Shaping a minibinder against Nocardia MabA

The starting design is a helical minibinder of 94 residues, modelled against MabA, a 3-oxoacyl-[acyl-carrier-protein] reductase from Nocardia. All structures and binding effects here are computed rather than measured.

Target sequence: MTKPCSTSRSTRTTAAATDWLTLYNTNVASAVRLIHALTPQMREVGWGRVIQIGSAAHPDPLPMRAAYSAAKAALANLTVSLAKELAATGITVNIISPGPVLVDGWWDFARTFAQGHGLGDDVSAATRMLLDGPLANPSDRLVEPAEIASSVAFLASPLGASINGANLRIDGGLVSTVN

Starting binder: MSIDEVLDELAELLAEKSGDKNDEESPYLASLAIFIISALNQYKFDKDGGDDFESEIDKEILKALLKIFRQSIDGIKDEEIREVAAEFLAKLGQ

This is the structural model for those sequences.
Amino acid sequence: MTKPCSTSRSTRTTAAATDWLTLYNTNVASAVRLIHALTPQMREVGWGRVIQIGSAAHPDPLPMRAAYSAAKAALANLTVSLAKELAATGITVNIISPGPVLVDGWWDFARTFAQGHGLGDDVSAATRMLLDGPLANPSDRLVEPAEIASSVAFLASPLGASINGANLRIDGGLVSTVN
Amino acid sequence: MSIDEVLDELAELLAEKSGDKNDEESPYLASLAIFIISALNQYKFDKDGGDDFESEIDKEILKALLKIFRQSIDGIKDEEIREVAAEFLAKLGQ
Repeated sequence: MTKPCSTSRSTRTTAAATDWLTLYNTNVASAVRLIHALTPQMREVGWGRVIQIGSAAHPDPLPMRAAYSAAKAALANLTVSLAKELAATGITVNIISPGPVLVDGWWDFARTFAQGHGLGDDVSAATRMLLDGPLANPSDRLVEPAEIASSVAFLASPLGASINGANLRIDGGLVSTVN
Repeated sequence: MSIDEVLDELAELLAEKSGDKNDEESPYLASLAIFIISALNQYKFDKDGGDDFESEIDKEILKALLKIFRQSIDGIKDEEIREVAAEFLAKLGQ
């Protein structure tokens, strides 16, 4: 979320309208199509779990990534609407909103950042600089993929039955609002 | 094999086995399988995105979920459910 998308795709406000529609189709319409395909069976069984992957960018939109942030906001809005629509069906609908995540590509990004900021190849120092600045968060760390995966598994479990229409923000407290 | 066909087969078998008693394992496995298939389908759809962090996050989350799914299989006492779940992983190339 804190790294720009590849130069082959534009997420900036100045991007062409067709690029905006492509992001909406990829993030929102595709989710709607899967929901339509899967919820009839969930209704018949009387049980289901719809879990969306959003972004901290929906409650705290990013400059330079307006199309992406808007698509994730639409997905978050859909989550609550669908949860209400599926009332009394045994189906819950939730969204997980991650912050910056420590993926394998982080270290290449951190190395490039270090070189650009006079730190040589010191990826630890670059990571520290980012966490002291633009990625500062109360947990003082990057999110790990396993933390997102564990939350998906919990929401999918029978113990998740009363979590419905919720936004589970997993961002170390990066977003400063209540929700 | 299509994603829809895998989902239907797994959902039917797990529902068939979960109709009895206090089987909380089958609905849980079905939910994870459905999410994994949905995430995999989304990842394939987005793979033209290249090396952007969003693509990497989805890929790593999927890997972690597959690990959780496999660990969940190891704890299942019902042999037939364990075999179906293992076949699901095999069809995903796991």

The binder sits on MabA mainly through its second and third helices. Helix 2 lays Tyr28, Leu32 and Phe35 across a largely nonpolar surface that includes the target's Ile51, Ile53, Val152, Ala153 and Ala156. Helix 3 runs from Phe53, beside the target's Trp106, to Ile68, against its Ala149 and Ala153. Each step makes replacements in the best binder so far, called the reference, and is compared with it.

Consider F53L/I61L/L65M. Does it raise, lower or preserve binding? Prediction: it lowers it. In the reference, these helix 3 residues cover target side chains including Trp106, Ile148 and Val152. The variant has no reliable placement, so its contacts cannot be read. All the replacements are hydrophobic, which suggests that shape matters here too.

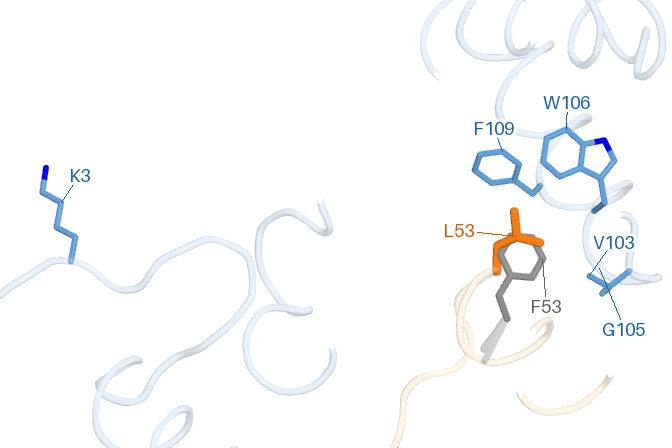
F53L near the target's Val103, Gly105 and Trp106, with the old side chain gray, the new one orange and target residues blue. Each close-up shows one of several predicted models, with close polar atoms joined by dashes; the text counts only contacts that most of the models share.

Is complex formation favoured or disfavoured by E56D/D58F? Prediction: favoured. On helix 3, the shorter Asp56 stays against the target's Val103 and adds a hydrogen bond to its Gly105 backbone. Asp58 has no lasting partner, whereas Phe58 reaches the target's Ile53, plausibly burying more nonpolar surface. Either could explain the gain, which comes although the binder's Phe53 leaves the target's Phe109. This variant becomes the reference.

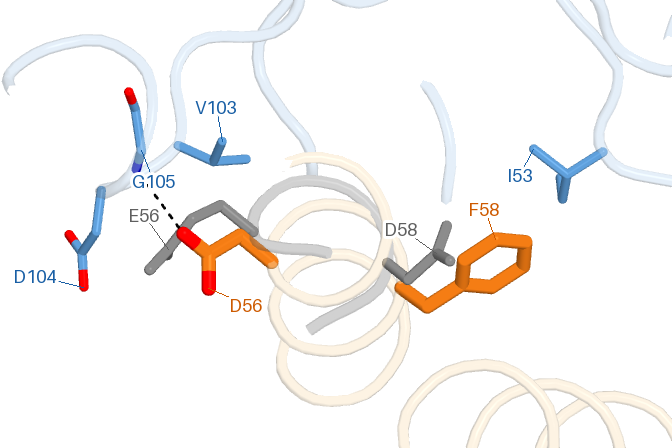
E56D/D58F with the target's Ile53, Val103 and Gly105.

Is Y28F/I68P worth pursuing? Prediction: no, it binds far worse. The binder's Tyr28 rests on the target's Ala156 and Ser157, and its Ile68 on Ala149 and Ala153. No convincing complex emerges for the variant. Proline may disrupt helix 3, though the loss of the tyrosine hydroxyl could also contribute.

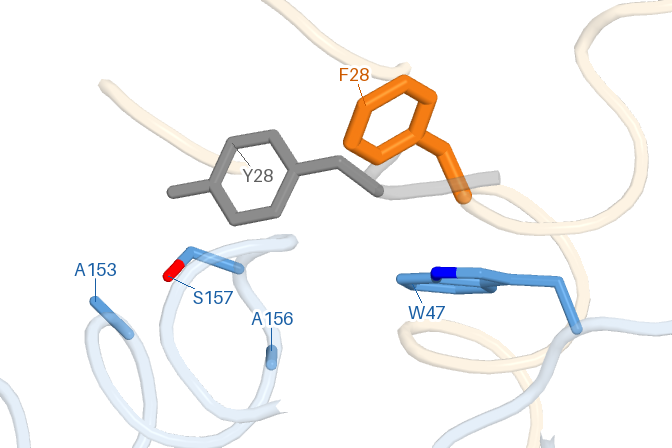
Y28F beside the target's Ala153, Ala156 and Ser157.

Does P27V/G50K hurt or help binding? Prediction: it hurts. Val27 keeps proline's contact with the target's Trp47 and adds Pro158, while loop position 50 finds no steady partner as either residue. The binder's Leu14 and Ala30 also reach Trp47, but its Tyr28 leaves the target's Ala156. These contacts do not clearly explain the decline.

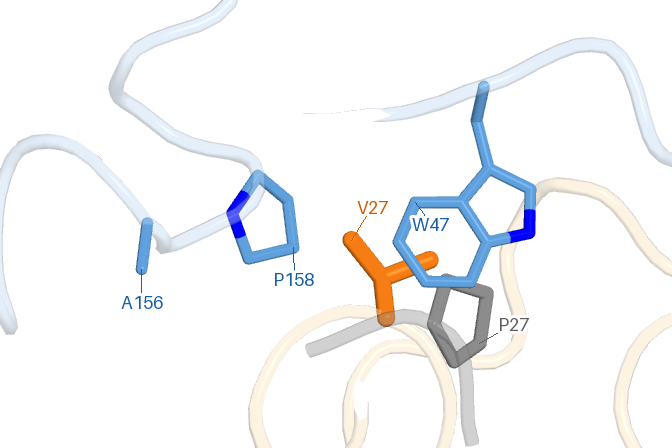
P27V with the target's Trp47, Ala156 and Pro158.

Is A30K/F53G/I57V a gain-of-affinity change? Prediction: no, it reduces affinity. Glycine gives up the binder's Phe53 contacts with the target's Lys3, Val103, Gly105 and Trp106. The smaller Val57 keeps the target's Val101 but loses Val103, and Lys30 only grazes its Gln41 and Val45. Thinner packing along helix 3 is a likely cause.

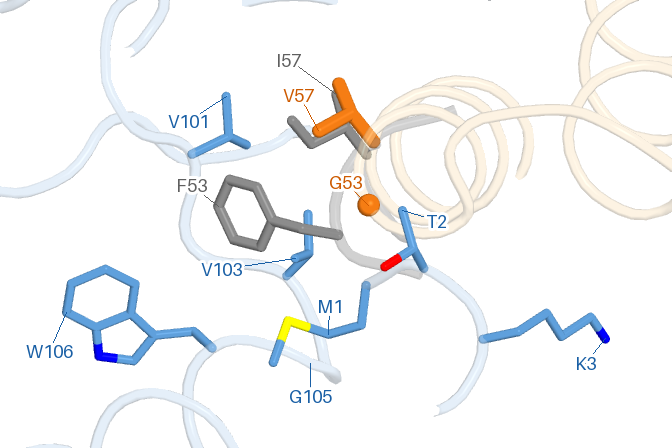
F53G/I57V near the target's Val101, Val103 and Trp106.

What does E24H/E54S/I68S do to binding? Prediction: it lowers it sharply. In the reference, Glu24 lies against the target's Pro158, and Glu54 hydrogen-bonds to its Tyr68 and forms a salt bridge with its Lys72. Serine cannot supply that charge, nor the nonpolar bulk of the binder's Ile68. The variant's position is too uncertain to show which loss matters.

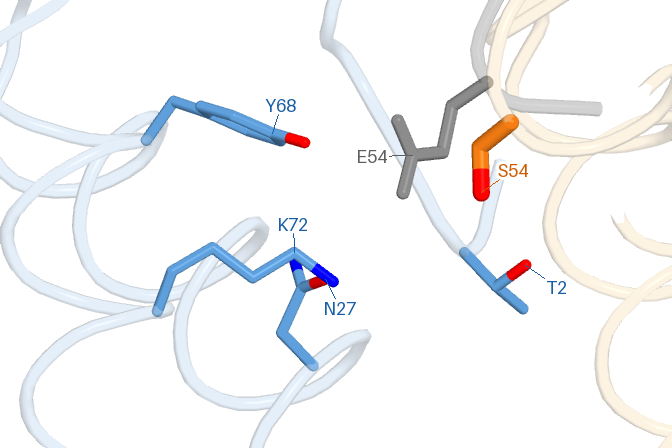
E54S with the target's Tyr68 and Lys72.

Does S18K/Y28H favour or disfavour the complex? Prediction: it disfavours it. Loop residue Ser18 only brushes the target's Val45, whereas Lys18 packs there and hydrogen-bonds to its Glu44 backbone. His28 keeps tyrosine's partners, touches the target's Pro158 and bonds to its Ala153 backbone. The binder's Glu54 stops packing against the target's Tyr68, but otherwise the contacts offer little explanation.

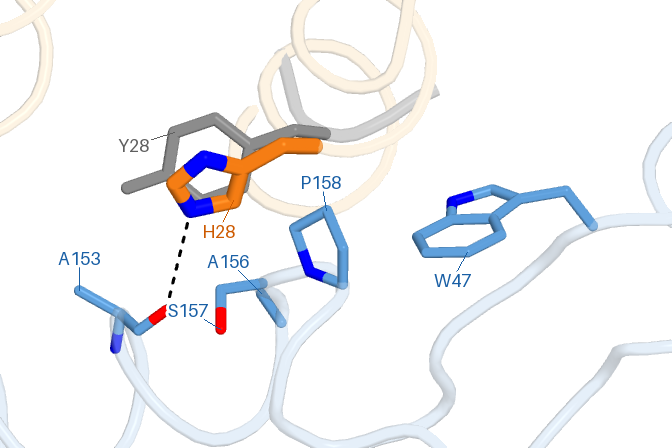
Y28H among the target's Ala153, Ala156, Ser157 and Pro158.

Is the E24M/F53W variant worth taking further? Prediction: no, it binds worse. Met24 adds the target's Trp47 to the existing Pro158 contact. Trp53 keeps the target's Trp106 and reaches Pro100, but loses Lys3, Val103 and Gly105. The larger ring may fit this site less well than phenylalanine.

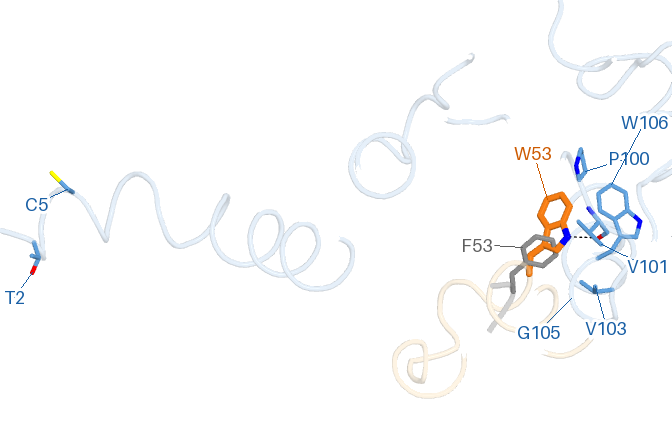
F53W near the target's Pro100, Val103, Gly105 and Trp106.

Does E24V/S31T/E54P help or hurt? Prediction: it hurts binding badly, leaving no dependable bound arrangement. The reference has Glu24 against the target's Pro158 and Ser31 against its Arg49, where threonine's extra methyl might crowd. Proline removes the charge with which Glu54 meets the target's Lys72 and may distort helix 3.

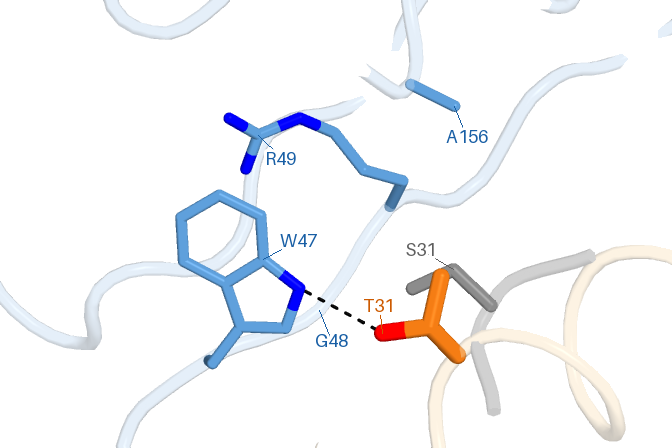
S31T beside the target's Trp47, Arg49 and Ala156.

Does L14K/F53L bring a gain in affinity? Prediction: no, affinity falls steeply. On helix 1, Lys14 loses leucine's contact with the target's Val45. Leu53 retains only the target's Gly105, giving up Lys3, Val103 and Trp106. Nonpolar packing is thus lost at separate sites, and both may contribute.

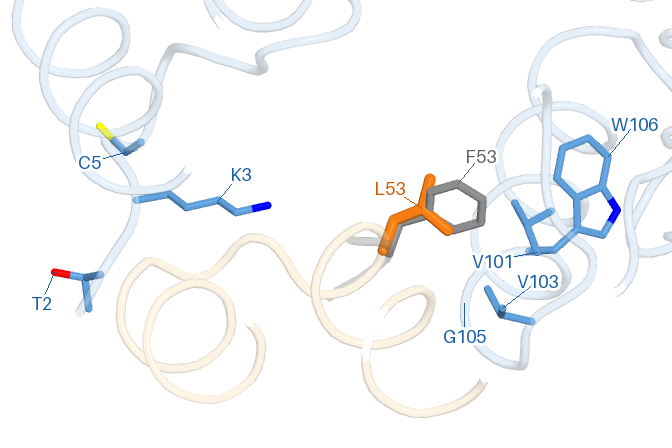
F53L with the target's Lys3, Val103, Gly105 and Trp106.

Consider L14R/G50S/E60R. Does binding rise, fall or hold? Prediction: it falls a long way. The binder's Glu60 lies on the target's Val103 and Pro145, close to the like-charged Asp104, so arginine looks attractive on charge alone. But Arg14 puts a charge where leucine meets the target's Val45, and Ser50 replaces a flexible loop glycine. Without a trustworthy placement, the effects cannot be separated.

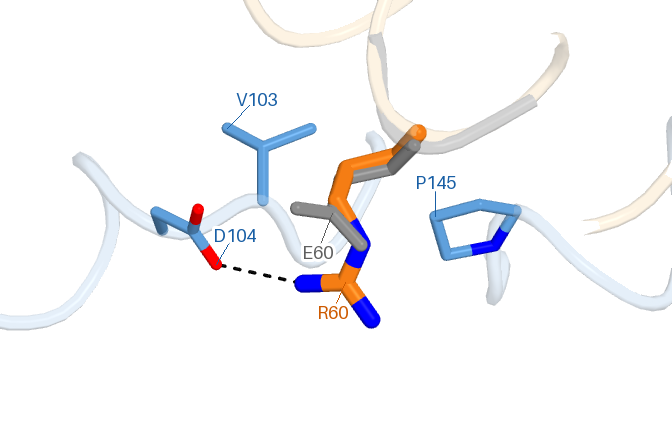
E60R near the target's Val103, Asp104 and Pro145.

Is complex formation favoured by G19L/L29A/F53G? Prediction: no, it is strongly disfavoured. Leu19 gains a contact with the target's Gln41, position 29 remains without a steady partner, and Gly53 again abandons the Trp106 site. The binder shifts, its Leu32 leaving the target's Ala153 and its Phe35 leaving Ile51. Losing the ring at position 53 may loosen the wider interface.

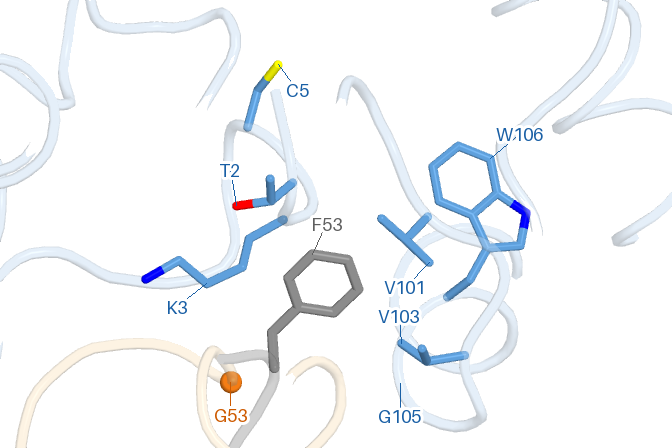
F53G beside the target's Val103, Gly105 and Trp106.

Is L14M/I68A worth pursuing for binding? Prediction: no, it binds much worse. Met14 still meets the target's Val45, but Ala68 loses isoleucine's contacts with its Ala149 and Ala153. The binder settles differently, forming some new contacts while its Leu32, Phe35 and Gln42 each lose an old one. The shortened side chain at 68 is the likelier cause, since the target's small alanines leave space to fill.

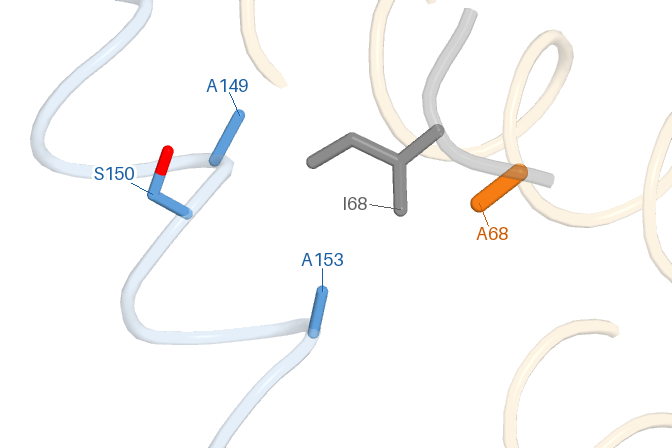
I68A opposite the target's Ala149 and Ala153.

Does Q42V/F45Y hurt or help? Prediction: it hurts binding greatly. On helix 2, Gln42 hydrogen-bonds to the target's Thr26 backbone and Ser30, and Phe45 rests against Thr26. Valine's side chain cannot form those bonds, a plausible reason for the drop. The variant cannot be placed with confidence, so tyrosine's role is unknown.

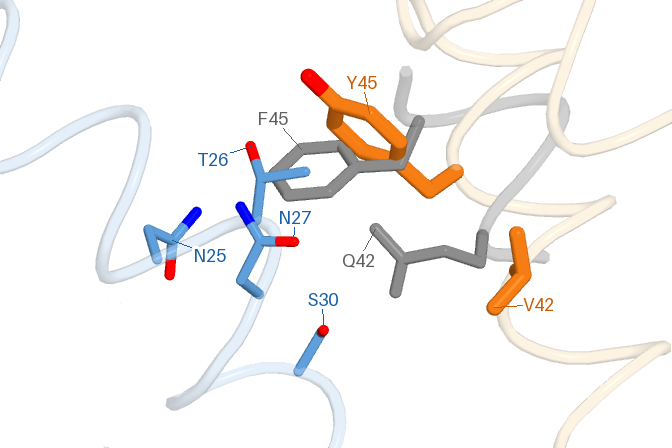
Q42V/F45Y laid onto the reference's pose, near the target's Thr26 and Ser30.

Is S26I/L65V a gain-of-affinity change? Prediction: yes, affinity improves. The binder's position 26 has no steady target contact before or after. Val65 keeps leucine's partners, the target's Ala149 and Val152, while the binder's Ala64 leaves the target's Ala146. The contacts do not account for the gain, which might reflect a subtler fit or a change within the binder. This variant is the new reference.

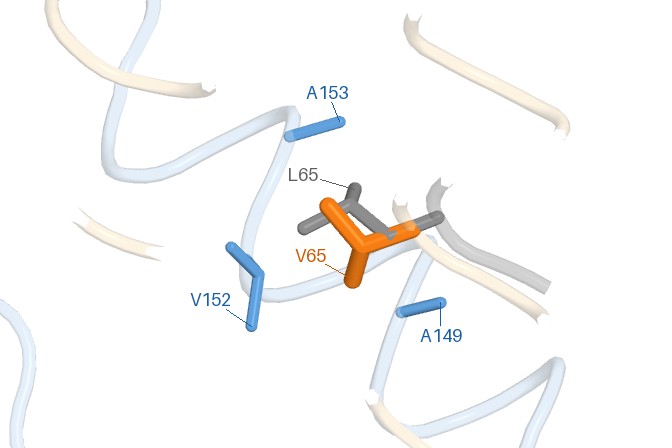
L65V against the target's Ala149, Val152 and Ala153.

Does F35L/I68V raise, lower or preserve binding? Prediction: it lowers it greatly. Leu35 keeps the target's Ile53 and Val152 but loses Ile51, and Val68 loses Ala149 and only skims Ala153. The binder moves, trading contacts around helices 1 and 2. Even modest trimming of these side chains together seems enough to unseat it.

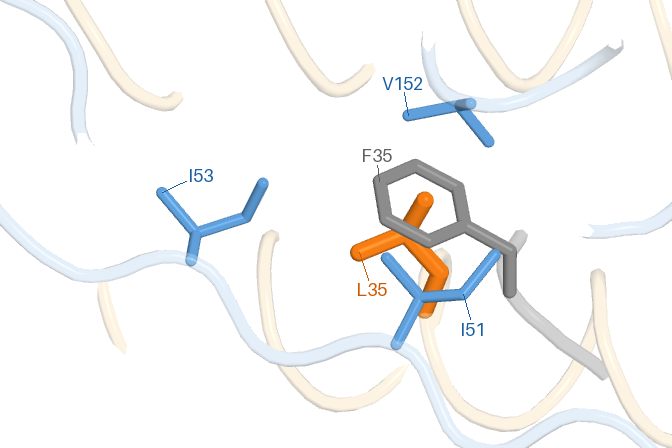
F35L with the target's Ile51, Ile53 and Val152.

Is the complex favoured or disfavoured by P27K/A30F/F45D? Prediction: favoured. Lys27 still packs against the target's Trp47 and adds a hydrogen bond to it through its own backbone, which proline could not donate. Phe30 reaches Trp47 where alanine has no steady contact, and the binder's Leu14 joins it. Asp45 trades phenylalanine's packing on the target's Thr26 and Ser30 for a hydrogen bond to Ser30. Fuller enclosure of Trp47 is a plausible explanation, though no replacement is tested alone. All three are kept.

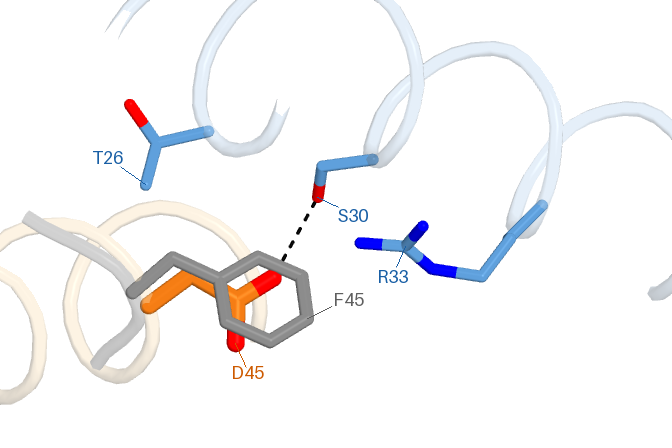
F45D near the target's Thr26, Ser30 and Arg33.

The best design overall therefore carries S26I/P27K/A30F/F45D/E56D/D58F/L65V. It is predicted to bind far better than the start, with a confidently modelled interface.

Final binder: MSIDEVLDELAELLAEKSGDKNDEEIKYLFSLAIFIISALNQYKDDKDGGDDFESDIFKEILKAVLKIFRQSIDGIKDEEIREVAAEFLAKLGQ

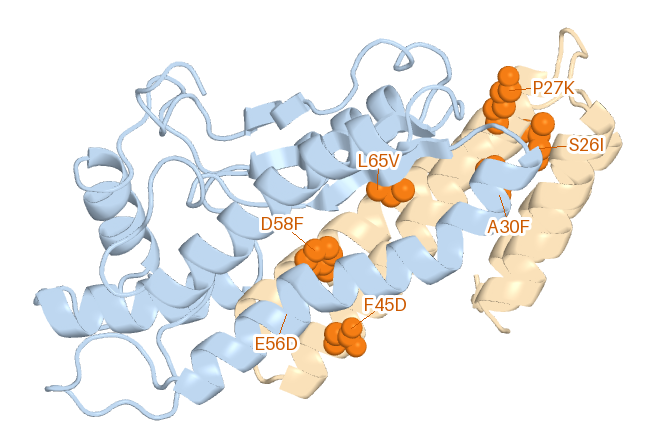
The final complex, with the target pale blue, the binder pale orange and side chains that differ from the start as orange spheres.

On this target, the predictions favour a well-fitted hydrophobic centre. The binder's Phe35 and Phe58 cover the strand surface at the target's Ile53, while its Tyr28, Leu32, Ile61, Val65 and Ile68 follow the target helix from Ile148 to Ala156. At the edges, they favour phenylalanine at binder position 53 against the target's Trp106, and Leu14, Lys27 and Phe30 around its Trp47.

The favoured polar side chains have specific partners: the binder's Gln42 and Asp45 at the target's Thr26 and Ser30, Glu54 at its Tyr68 and Lys72, and Asp56 at its Gly105 backbone. The predictions argue against shrinking the binder's Phe35 or Ile68, replacing Phe53 with something smaller or larger, charging position 14, putting proline in helix 3, or giving up the polar side chains at 42 and 54. Since every step combines replacements, these preferences are inferences, firmest at positions 53 and 68, where several different substitutes all accompany weaker predicted binding.